The target is the contact-dependent growth inhibition system immunity protein from Actinomycetes, possibly a single domain of it.

Target sequence: MDDNVDGDLGLTLEAIEKRPWGDAPSDASYLVRTVHRLRRKPIGQLGVEDLRILLGQDVGTEAVLPRALTVLEREPLAEGDYYPGDLLAAVLSLPVAYWQKYPAYADRIERILTTVESMDPETGEDPDDATQSKIQAYRERRSRQ

Starting minibinder sequence: SEEEREDALLRIYSYLEQRLFRIQRGLLGESPAVARALAAAIRFLERNPPFDEFRERKRARRQ

Backbone model:
């Protein structure tokens, strides 16, 4: 049983990383404003789109990636604001160094991908073409390691 | 359709934002000229389309 649940779920990325970013610049775009806001949000409250944004920008990845993997194990094609599997696409786009550093996370990704590849489109969500492209690119990068 | 156009514009805008922010953070190879071009493209797209409204409509359709 994980005894860190209450502590981790109530903490923000700012607190965990001990690196306050402060408020977004006054002229910041939507994405930048959102990332600054999400760094101050308790990790236990991060939804699918929140996770997609953070991981897509490689912000707080070491703290956030395990939560994203847990979501993807239940719902491999979890969709934020853009398309089915856009969270998975963000995770698969992370620098290859993360999979070398955390081979257990890479193992979880492989199982998630096996699940996606075995899905019947009639009984599950249909992954977006963008998600399929990211899966293919990930497979190619992994085969070259 | 109008929804397809809105979705396409939202994806393009999101892509440009993501690349610019990664460049600003040093996650992609950097050229200041590339960053300026991306910022200009974002500003051009923002002149006309109400992207906040596109996001809201897209979210409503998923409910």
């Amino acid at each position: 049983m994980d005894d860190n649940v209450d502590g981790d779920l109530g903490l923000t990325l700012e607190a965990i990383e001990k690196r306050p970013w402060g408020d977004a610049p006054s002229d910041a775009s939507y994405l930048v404003r959102t990332v600054h806001r999400l760094r101050r949000k308790p990790i236990g409250q991060l939804g699918v789109e929140d996770l997609r944004i953070l991981l897509g920008q490689d912000v707080g990845t070491e703290a956030v990636l395990p939560r994203a993997l847990t979501v993807l194990e239940r719902e491999p094609l979890a969709e934020g604001d853009y398309y089915p599997g856009d969270l998975l696409a963000a995770v698969l786009s992370l620098p290859v160094a993360y999979w070398q550093k955390y081979p257990a996370y890479a193992d979880r990704i492989e199982r998630i991908l096996t699940t996606v590849e075995s899905m019947d489109p009639e009984t599950g969500e249909d992954p977006d073409d963008a998600t399929q492209s990211k899966i293919q690119a990930y497979r190619e990068r992994r085969s070259r390691q | 359709s109008e929804e397809e156009r809105e979705d396409a514009l939202l994806r393009i805008y999101s892509y440009l934002e993501q690349r610019l922010f990664r460049i600003q953070r040093g996650l992609l190879g950097e050229s200041p000229a590339v960053a300026r071009a991306l910022a200009a493209a974002i500003r051009f797209l923002e002149r006309n389309p109400p992207f906040d409204e596109f996001r809201e409509r897209k979210r409503a359709r998923r409910q």

All structures and binding effects described here were computed, and none was measured.

## Round 1: positions 11 and 21

Put simply, replacing binder arginine 11 with lysine and phenylalanine 21 with aspartate was predicted to make the binder stick less tightly. In its first helix, Arg11 had lain against target Tyr83 and formed a salt bridge with Asp128, while Phe21 had nestled among target Trp21, Leu31, Val32, Val35 and Gln57. The variant could not be placed reliably. A charge in that greasy patch may have been costly, but the replacements were not tested separately. The starting design remained the baseline.

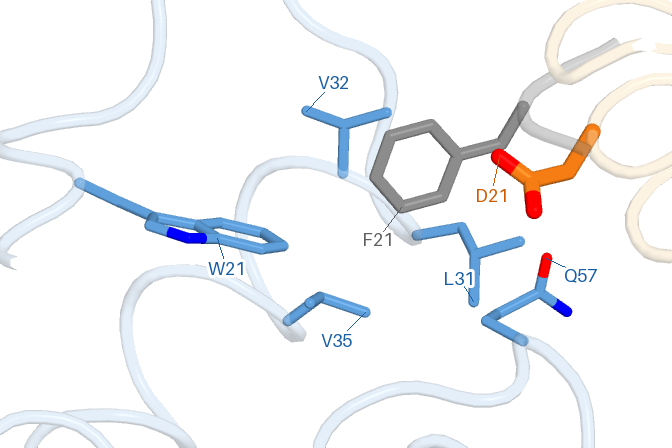
Binder phenylalanine 21 to aspartate near target Trp21, Leu31, Val32, Val35 and Gln57, with the old side chain gray, the new one orange and target residues blue. Throughout, dashed lines are the polar contacts of just the one model drawn; only those that persist from model to model count as bonds in the text.

## Round 2: position 18

The effect of changing binder glutamine 18 to tyrosine was predicted to be stronger binding. This first-helix residue kept its backbone hydrogen bond to target Gln57, but its side chain moved from target Leu31 to Gly56. A flat ring may have fitted well over the surface that glycine leaves exposed. Tyr18 entered the baseline.

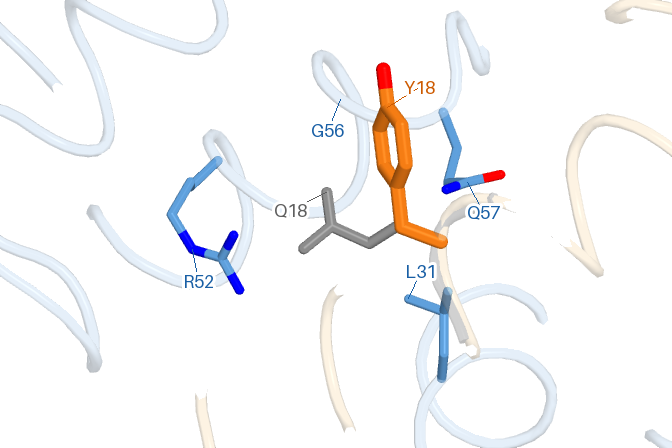
Binder glutamine 18 to tyrosine, with target Leu31, Arg52, Gly56 and Gln57.

## Round 3: position 17

When binder glutamate 17 to aspartate was introduced, predicted binding was essentially unchanged. The shorter acid kept the hydrogen bonds to target Ser29 and the Leu31 backbone, which perhaps sufficed. It lost the bond to the target's Tyr30 backbone, and binder Arg25 lost contact with target Trp21. The baseline kept Glu17.

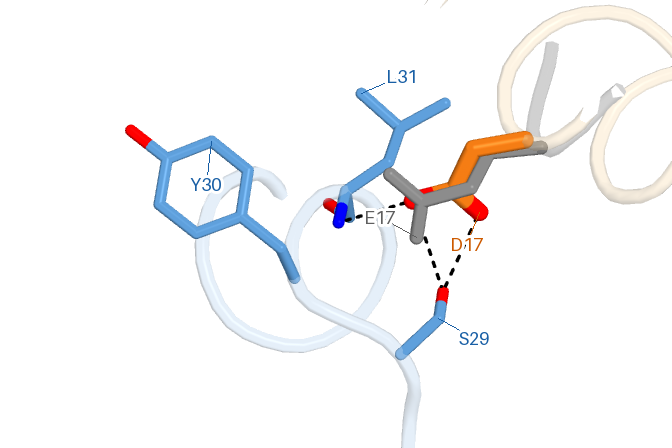
Binder glutamate 17 to aspartate, with target Ser29, Tyr30 and Leu31.

## Round 4: position 58

Changing binder lysine 58 to leucine was predicted to make the binder hold on far less tightly. From the third helix, Lys58 had rested against Asp81 and Tyr82 in a target loop and hydrogen-bonded to the Tyr82 backbone. Leucine's side chain cannot make that bond, which may have mattered in this design. No dependable binding arrangement emerged, and the replacement was set aside.

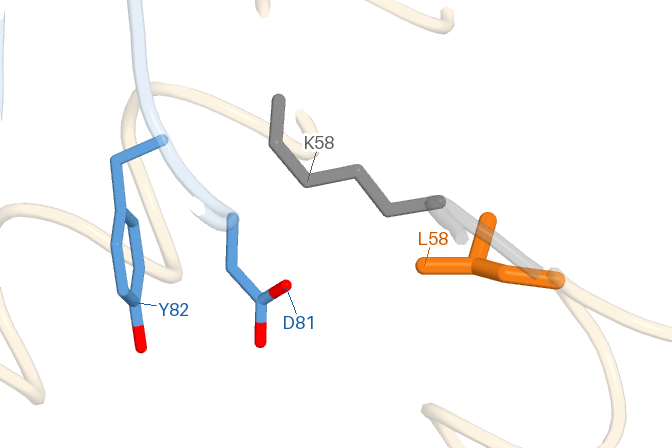
Binder lysine 58 to leucine, overlaid on the earlier design's pose, with target Asp81 and Tyr82.

## Round 5: positions 22, 58 and 62

The effect of changing binder arginine 22 to glutamine, lysine 58 to tyrosine and arginine 62 to lysine was much weaker predicted binding. Arg22 had hydrogen-bonded to the backbone of target Gly56, Lys58 to that of Tyr82, and Arg62 had paired with target Glu79. With several polar links altered and the variant's position uncertain, no single cause could be assigned. The baseline stood.

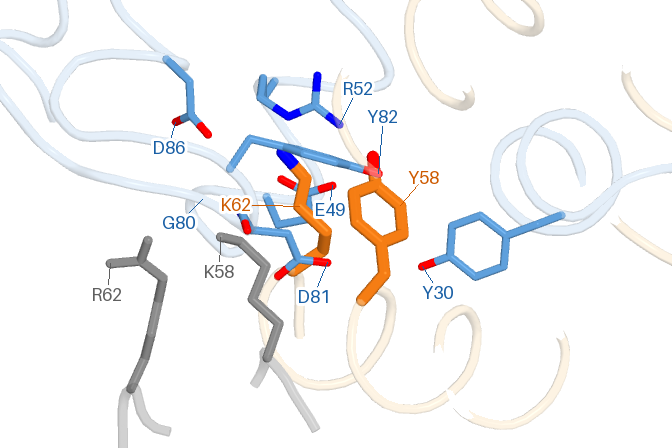
Binder arginine 62 to lysine and lysine 58 to tyrosine, overlaid on the earlier pose, with target residues including Gly80, Asp81 and Tyr82.

## Round 6: position 11

When binder arginine 11 to asparagine was introduced, modelled binding was greatly weakened. The complex was too uncertain to read, but a short, neutral side chain could not reproduce the salt bridge to target Asp128 and would probably cover less of Tyr83. This isolated replacement pointed to Arg11 as an anchor, and the arginine stayed.

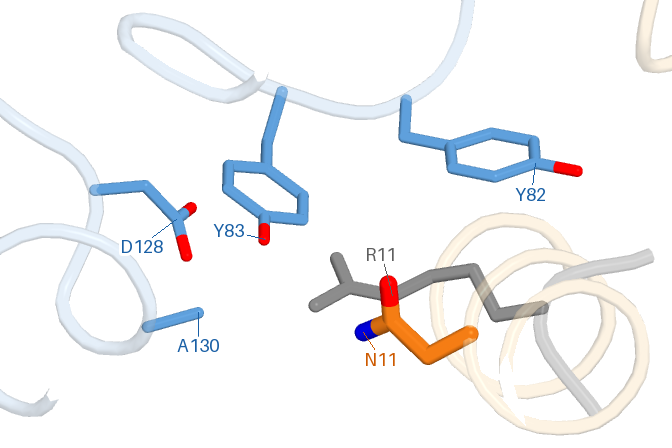
Binder arginine 11 to asparagine, with target Tyr82, Tyr83, Asp128 and Ala130.

## Round 7: positions 11 and 55

Changing binder arginine 11 to methionine and arginine 55 to valine was predicted to make the binder stick far less tightly. Methionine offered length without a charge for target Asp128, and valine was probably too short to lie along target Tyr30 as Arg55 had from the third helix. Either could explain why the model found no convincing placement. Neither was kept.

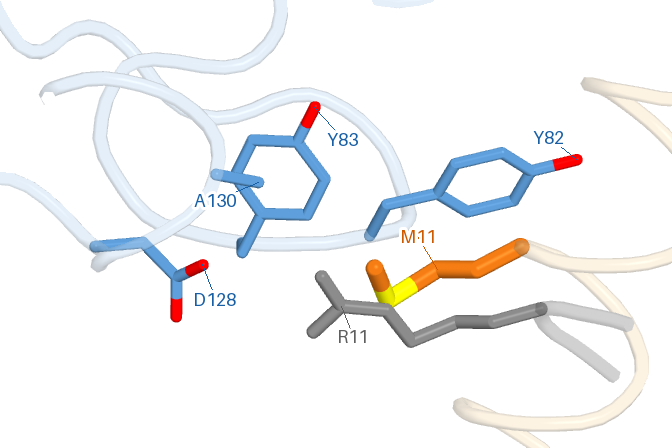
Binder arginine 11 to methionine, with target Tyr82, Tyr83, Asp128 and Ala130.

## Round 8: position 10

The effect of changing binder leucine 10 to phenylalanine was expected to be much weaker binding. Leu10, in the first helix, had only grazed target Tyr82, yet the larger ring left the binder without a trustworthy position. So light a contact did not explain the loss. Leu10 stayed.

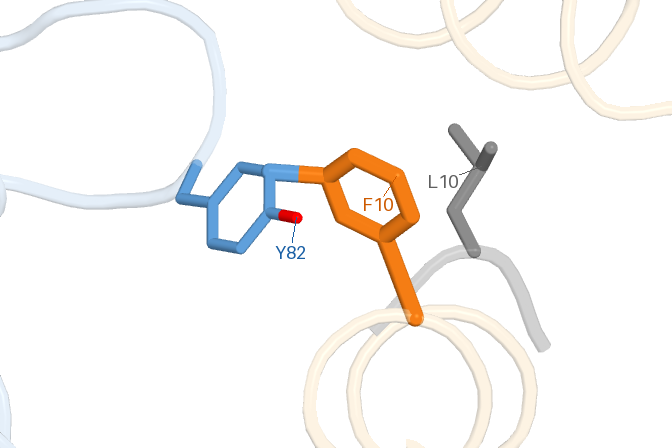
Binder leucine 10 to phenylalanine beside target Tyr82.

## Round 9: position 10

When binder leucine 10 to alanine was introduced, predicted binding was sharply weakened. The placement was again unreliable. With both a larger and a smaller side chain faring badly, leucine's particular shape may have mattered, perhaps in supporting the binder's own fold. The baseline was unchanged.

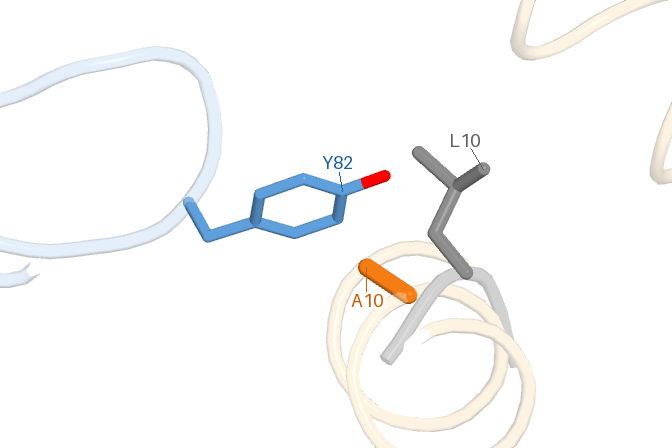
Binder leucine 10 to alanine, overlaid on the earlier pose, beside target Tyr82.

## Round 10: positions 17, 21 and 62

Changing binder glutamate 17 to leucine, phenylalanine 21 to tryptophan and arginine 62 to lysine was predicted to loosen the binder's hold. Leucine could not accept Glu17's hydrogen bonds from target Ser29 and the neighboring backbone, and tryptophan may have crowded the patch around target Leu31. Lysine preserved the charge facing target Glu79. Without a reliable complex these effects could not be separated, and all were dropped.

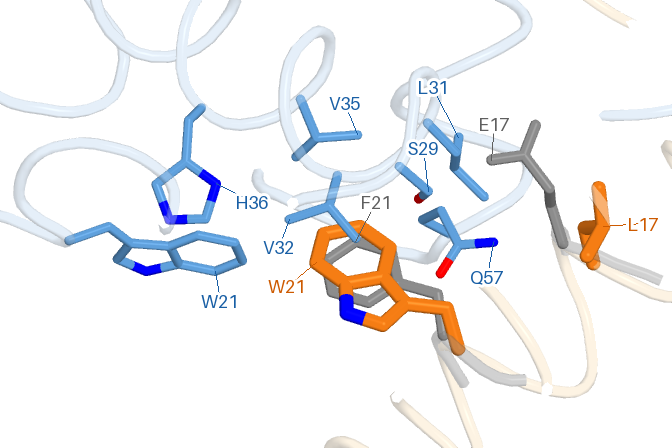
Binder phenylalanine 21 to tryptophan and glutamate 17 to leucine, with target residues including Trp21, Ser29 and Leu31.

## Round 11: positions 17 and 46

The effect of changing binder glutamate 17 to tyrosine and glutamate 46 to asparagine was far weaker computed binding. Glu46, in the second helix, had merely brushed target Ser29 and Tyr30, whereas Glu17 had hydrogen-bonded there. Exchanging that acid for a bulky ring was the more plausible cause, though it was not isolated and the binder's position was unresolved. The baseline held.

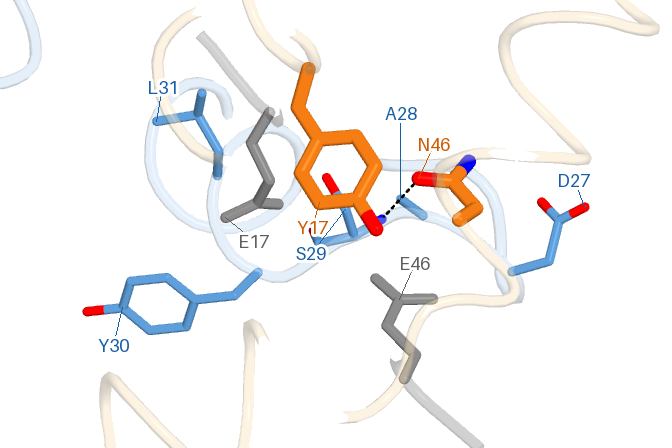
Binder glutamate 17 to tyrosine and glutamate 46 to asparagine, with target Asp27 through Leu31.

## Round 12: positions 10 and 59

When binder leucine 10 to threonine and arginine 59 to phenylalanine were introduced, computed binding was greatly weakened. Arg59, in the third helix, had hydrogen-bonded to target Tyr30 and formed a salt bridge with Asp81, neither of which phenylalanine could do. Position 10 was already sensitive, however, so Arg59's share was unknown. The variant lacked a credible placement and was discarded.

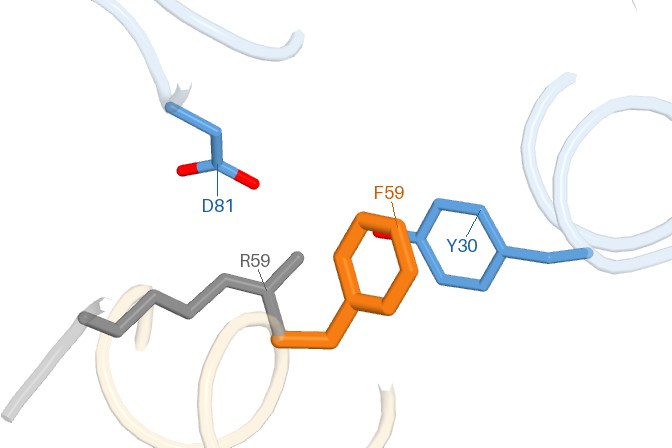
Binder arginine 59 to phenylalanine, overlaid on the earlier pose, with target Tyr30 and Asp81.

## Round 13: positions 21, 22 and 62

Changing binder phenylalanine 21 to threonine, arginine 22 to serine and arginine 62 to lysine was predicted to make the binder stick much less tightly. The ring beside target Trp21 was removed, and serine probably could not reach the target's Gly56 backbone as Arg22 had. The modelled complex was too doubtful to show which change mattered, and none was retained.

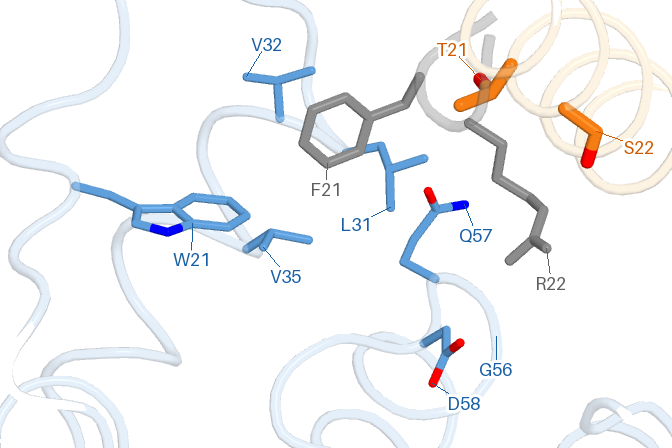
Binder phenylalanine 21 to threonine and arginine 22 to serine, overlaid on the earlier pose, with target residues including Trp21, Leu31, Gly56 and Gln57.

## Round 14: positions 17, 43 and 62

The effect of changing binder glutamate 17 to aspartate, arginine 43 to lysine and arginine 62 to lysine was stronger predicted binding. Asp17 bonded as in round 3, and second-helix position 43 had no consistent target contact with either residue. Lys62 kept the salt bridge to target Glu79 and added hydrogen bonds to the Gly80 and Asp81 backbone. Binder Glu46 gained a bond to the target's Tyr30 backbone, while Arg22 stopped leaning on Gln57. The added bonds may have helped, though no replacement could be credited alone. All three joined the baseline.

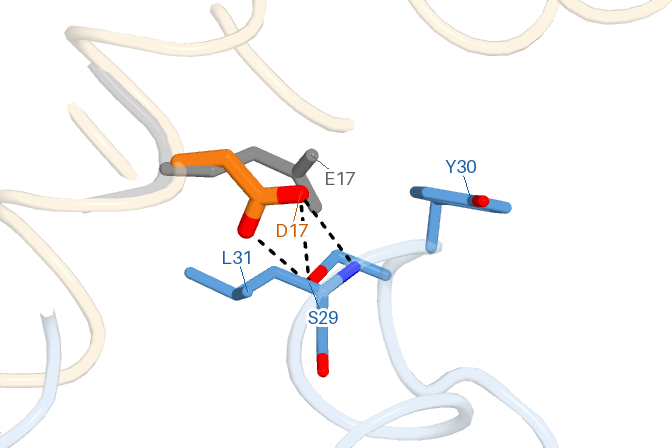
Binder glutamate 17 to aspartate, with target Ser29, Tyr30 and Leu31.

## Round 15: positions 14, 18 and 27

When binder serine 14 to alanine, tyrosine 18 to glutamate and leucine 27 to lysine were introduced, predicted binding improved. Glu18 traded contact with target Gly56 for Leu31, kept the backbone bond to Gln57 and formed a salt bridge with target Arg52, a plausible source of the gain. Ala14, which suits a helix, still lay against target Tyr82 but without serine's hydrogen bond, and binder Leu10 lost touch with that ring. Loop residue Lys27 made no lasting contact, where leucine had skimmed target Gln57. The set was carried forward.

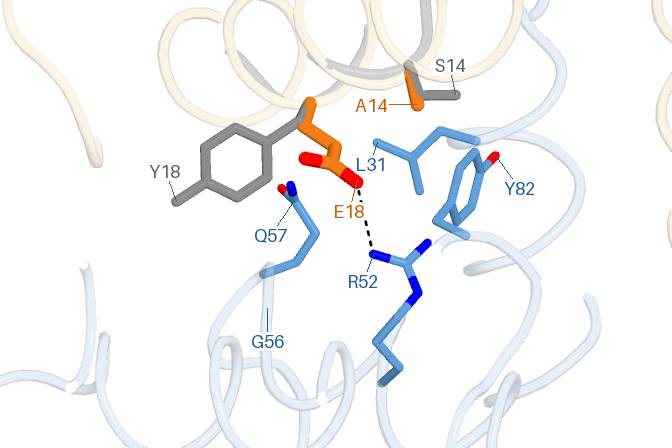
Binder tyrosine 18 to glutamate and serine 14 to alanine, with target Leu31, Arg52, Gly56, Gln57 and Tyr82.

## Round 16: position 10

Changing binder leucine 10 to glutamine was predicted to make the binder stick far less tightly. Gln10 actually sat more firmly against target Tyr82, and binder Arg55 gained a hydrogen bond to that tyrosine. The contacts thus failed to explain the result, again suggesting a structural role for leucine. Leu10 remained.

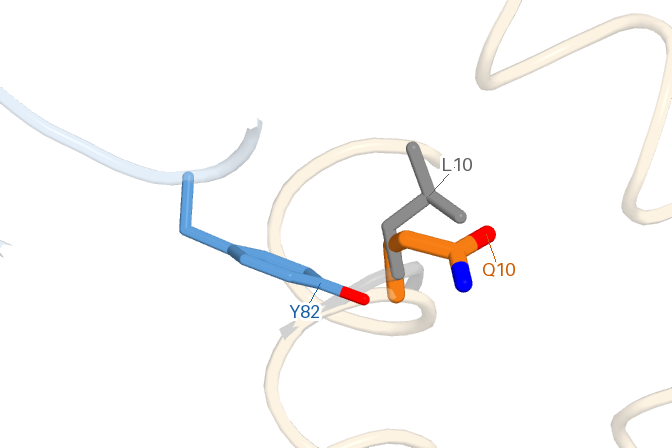
Binder leucine 10 to glutamine beside target Tyr82.

## Round 17: positions 51 and 58

The effect of changing binder phenylalanine 51 to leucine and lysine 58 to leucine was predicted to be stronger binding. Third-helix position 51 had no persistent target contact before or after. Leu58 stayed against target Asp81 but gave up Tyr82. Binder Lys43 also lost a salt bridge to target Asp27, and Lys62 its bond to the Gly80 backbone. These losses did not account for a gain. Given round 4, the effect of Leu58 apparently depended on Leu51 or the intervening replacements. Both leucines entered the baseline.

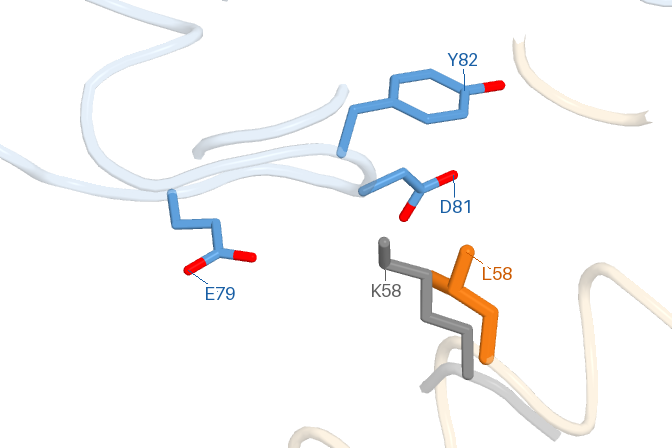
Binder lysine 58 to leucine, with target Glu79, Asp81 and Tyr82.

## Round 18: positions 21 and 49

When binder phenylalanine 21 to glycine and proline 49 to phenylalanine were introduced, modelled binding improved. Gly21 left only glancing contact with target Leu31 and Gln57, and loop position 49 formed no stable target contact with either residue. However, binder Arg22 gained a backbone hydrogen bond to target Gln57, Arg25 met target Val59, and Lys27 met target Asp58. Removing the ring may have let this end of the helix settle closer, although glycine was not tested alone. Both replacements were kept.

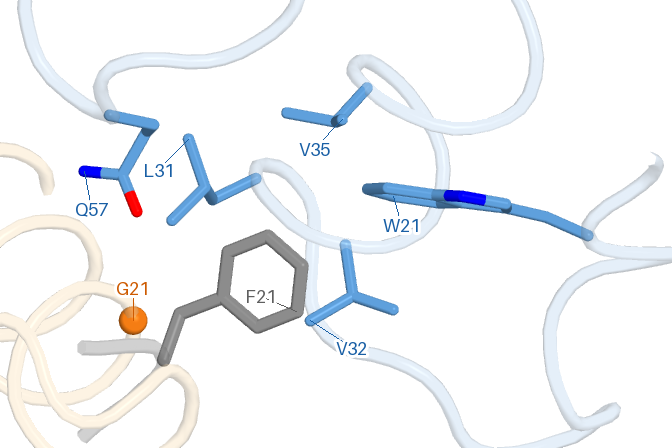
Binder phenylalanine 21 to glycine, with target Trp21, Leu31, Val32, Val35 and Gln57.

## What the target favored

The round 18 design was the best overall, with a confidently modelled interface and far stronger predicted binding than the start.

Final sequence: SEEEREDALLRIYAYLDERLGRIQRGKLGESPAVARALAAAIKFLERNFPLDEFRERLRARKQ

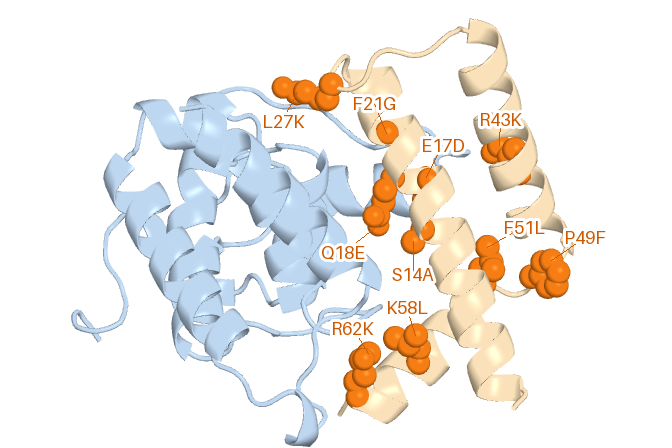
The whole final complex, with the target pale blue, the binder pale orange and side chains that differ from the start as orange spheres.

On the binder's first helix, the predictions favored arginine at 11 for target Tyr83 and Asp128, a small residue at 14 against Tyr82, and an acid at 17 for Ser29 and the Leu31 backbone. Glutamate at 18 suited target Arg52. Binder Arg22, Arg25 and Lys27 engaged the target's Gln57 to Val59 stretch, and position 21 did not need a ring in the final setting.

On the third helix, the favored designs carried positive side chains at 59 and 62 for target Asp81 and Glu79, with Arg55 along Tyr30. The final model also paired binder Asp52 with target Arg33 and binder Tyr13 with target Tyr30, though neither binder position was varied.

The predictions argued against replacing binder Leu10, however little it touched the target, or Arg11. Designs with a nonacidic residue at 17, or without arginine at 22, 55 or 59, also fared poorly, but always alongside other changes. Leu58 and Gly21 were favored only with their partner replacements, and should not be assumed to transfer alone.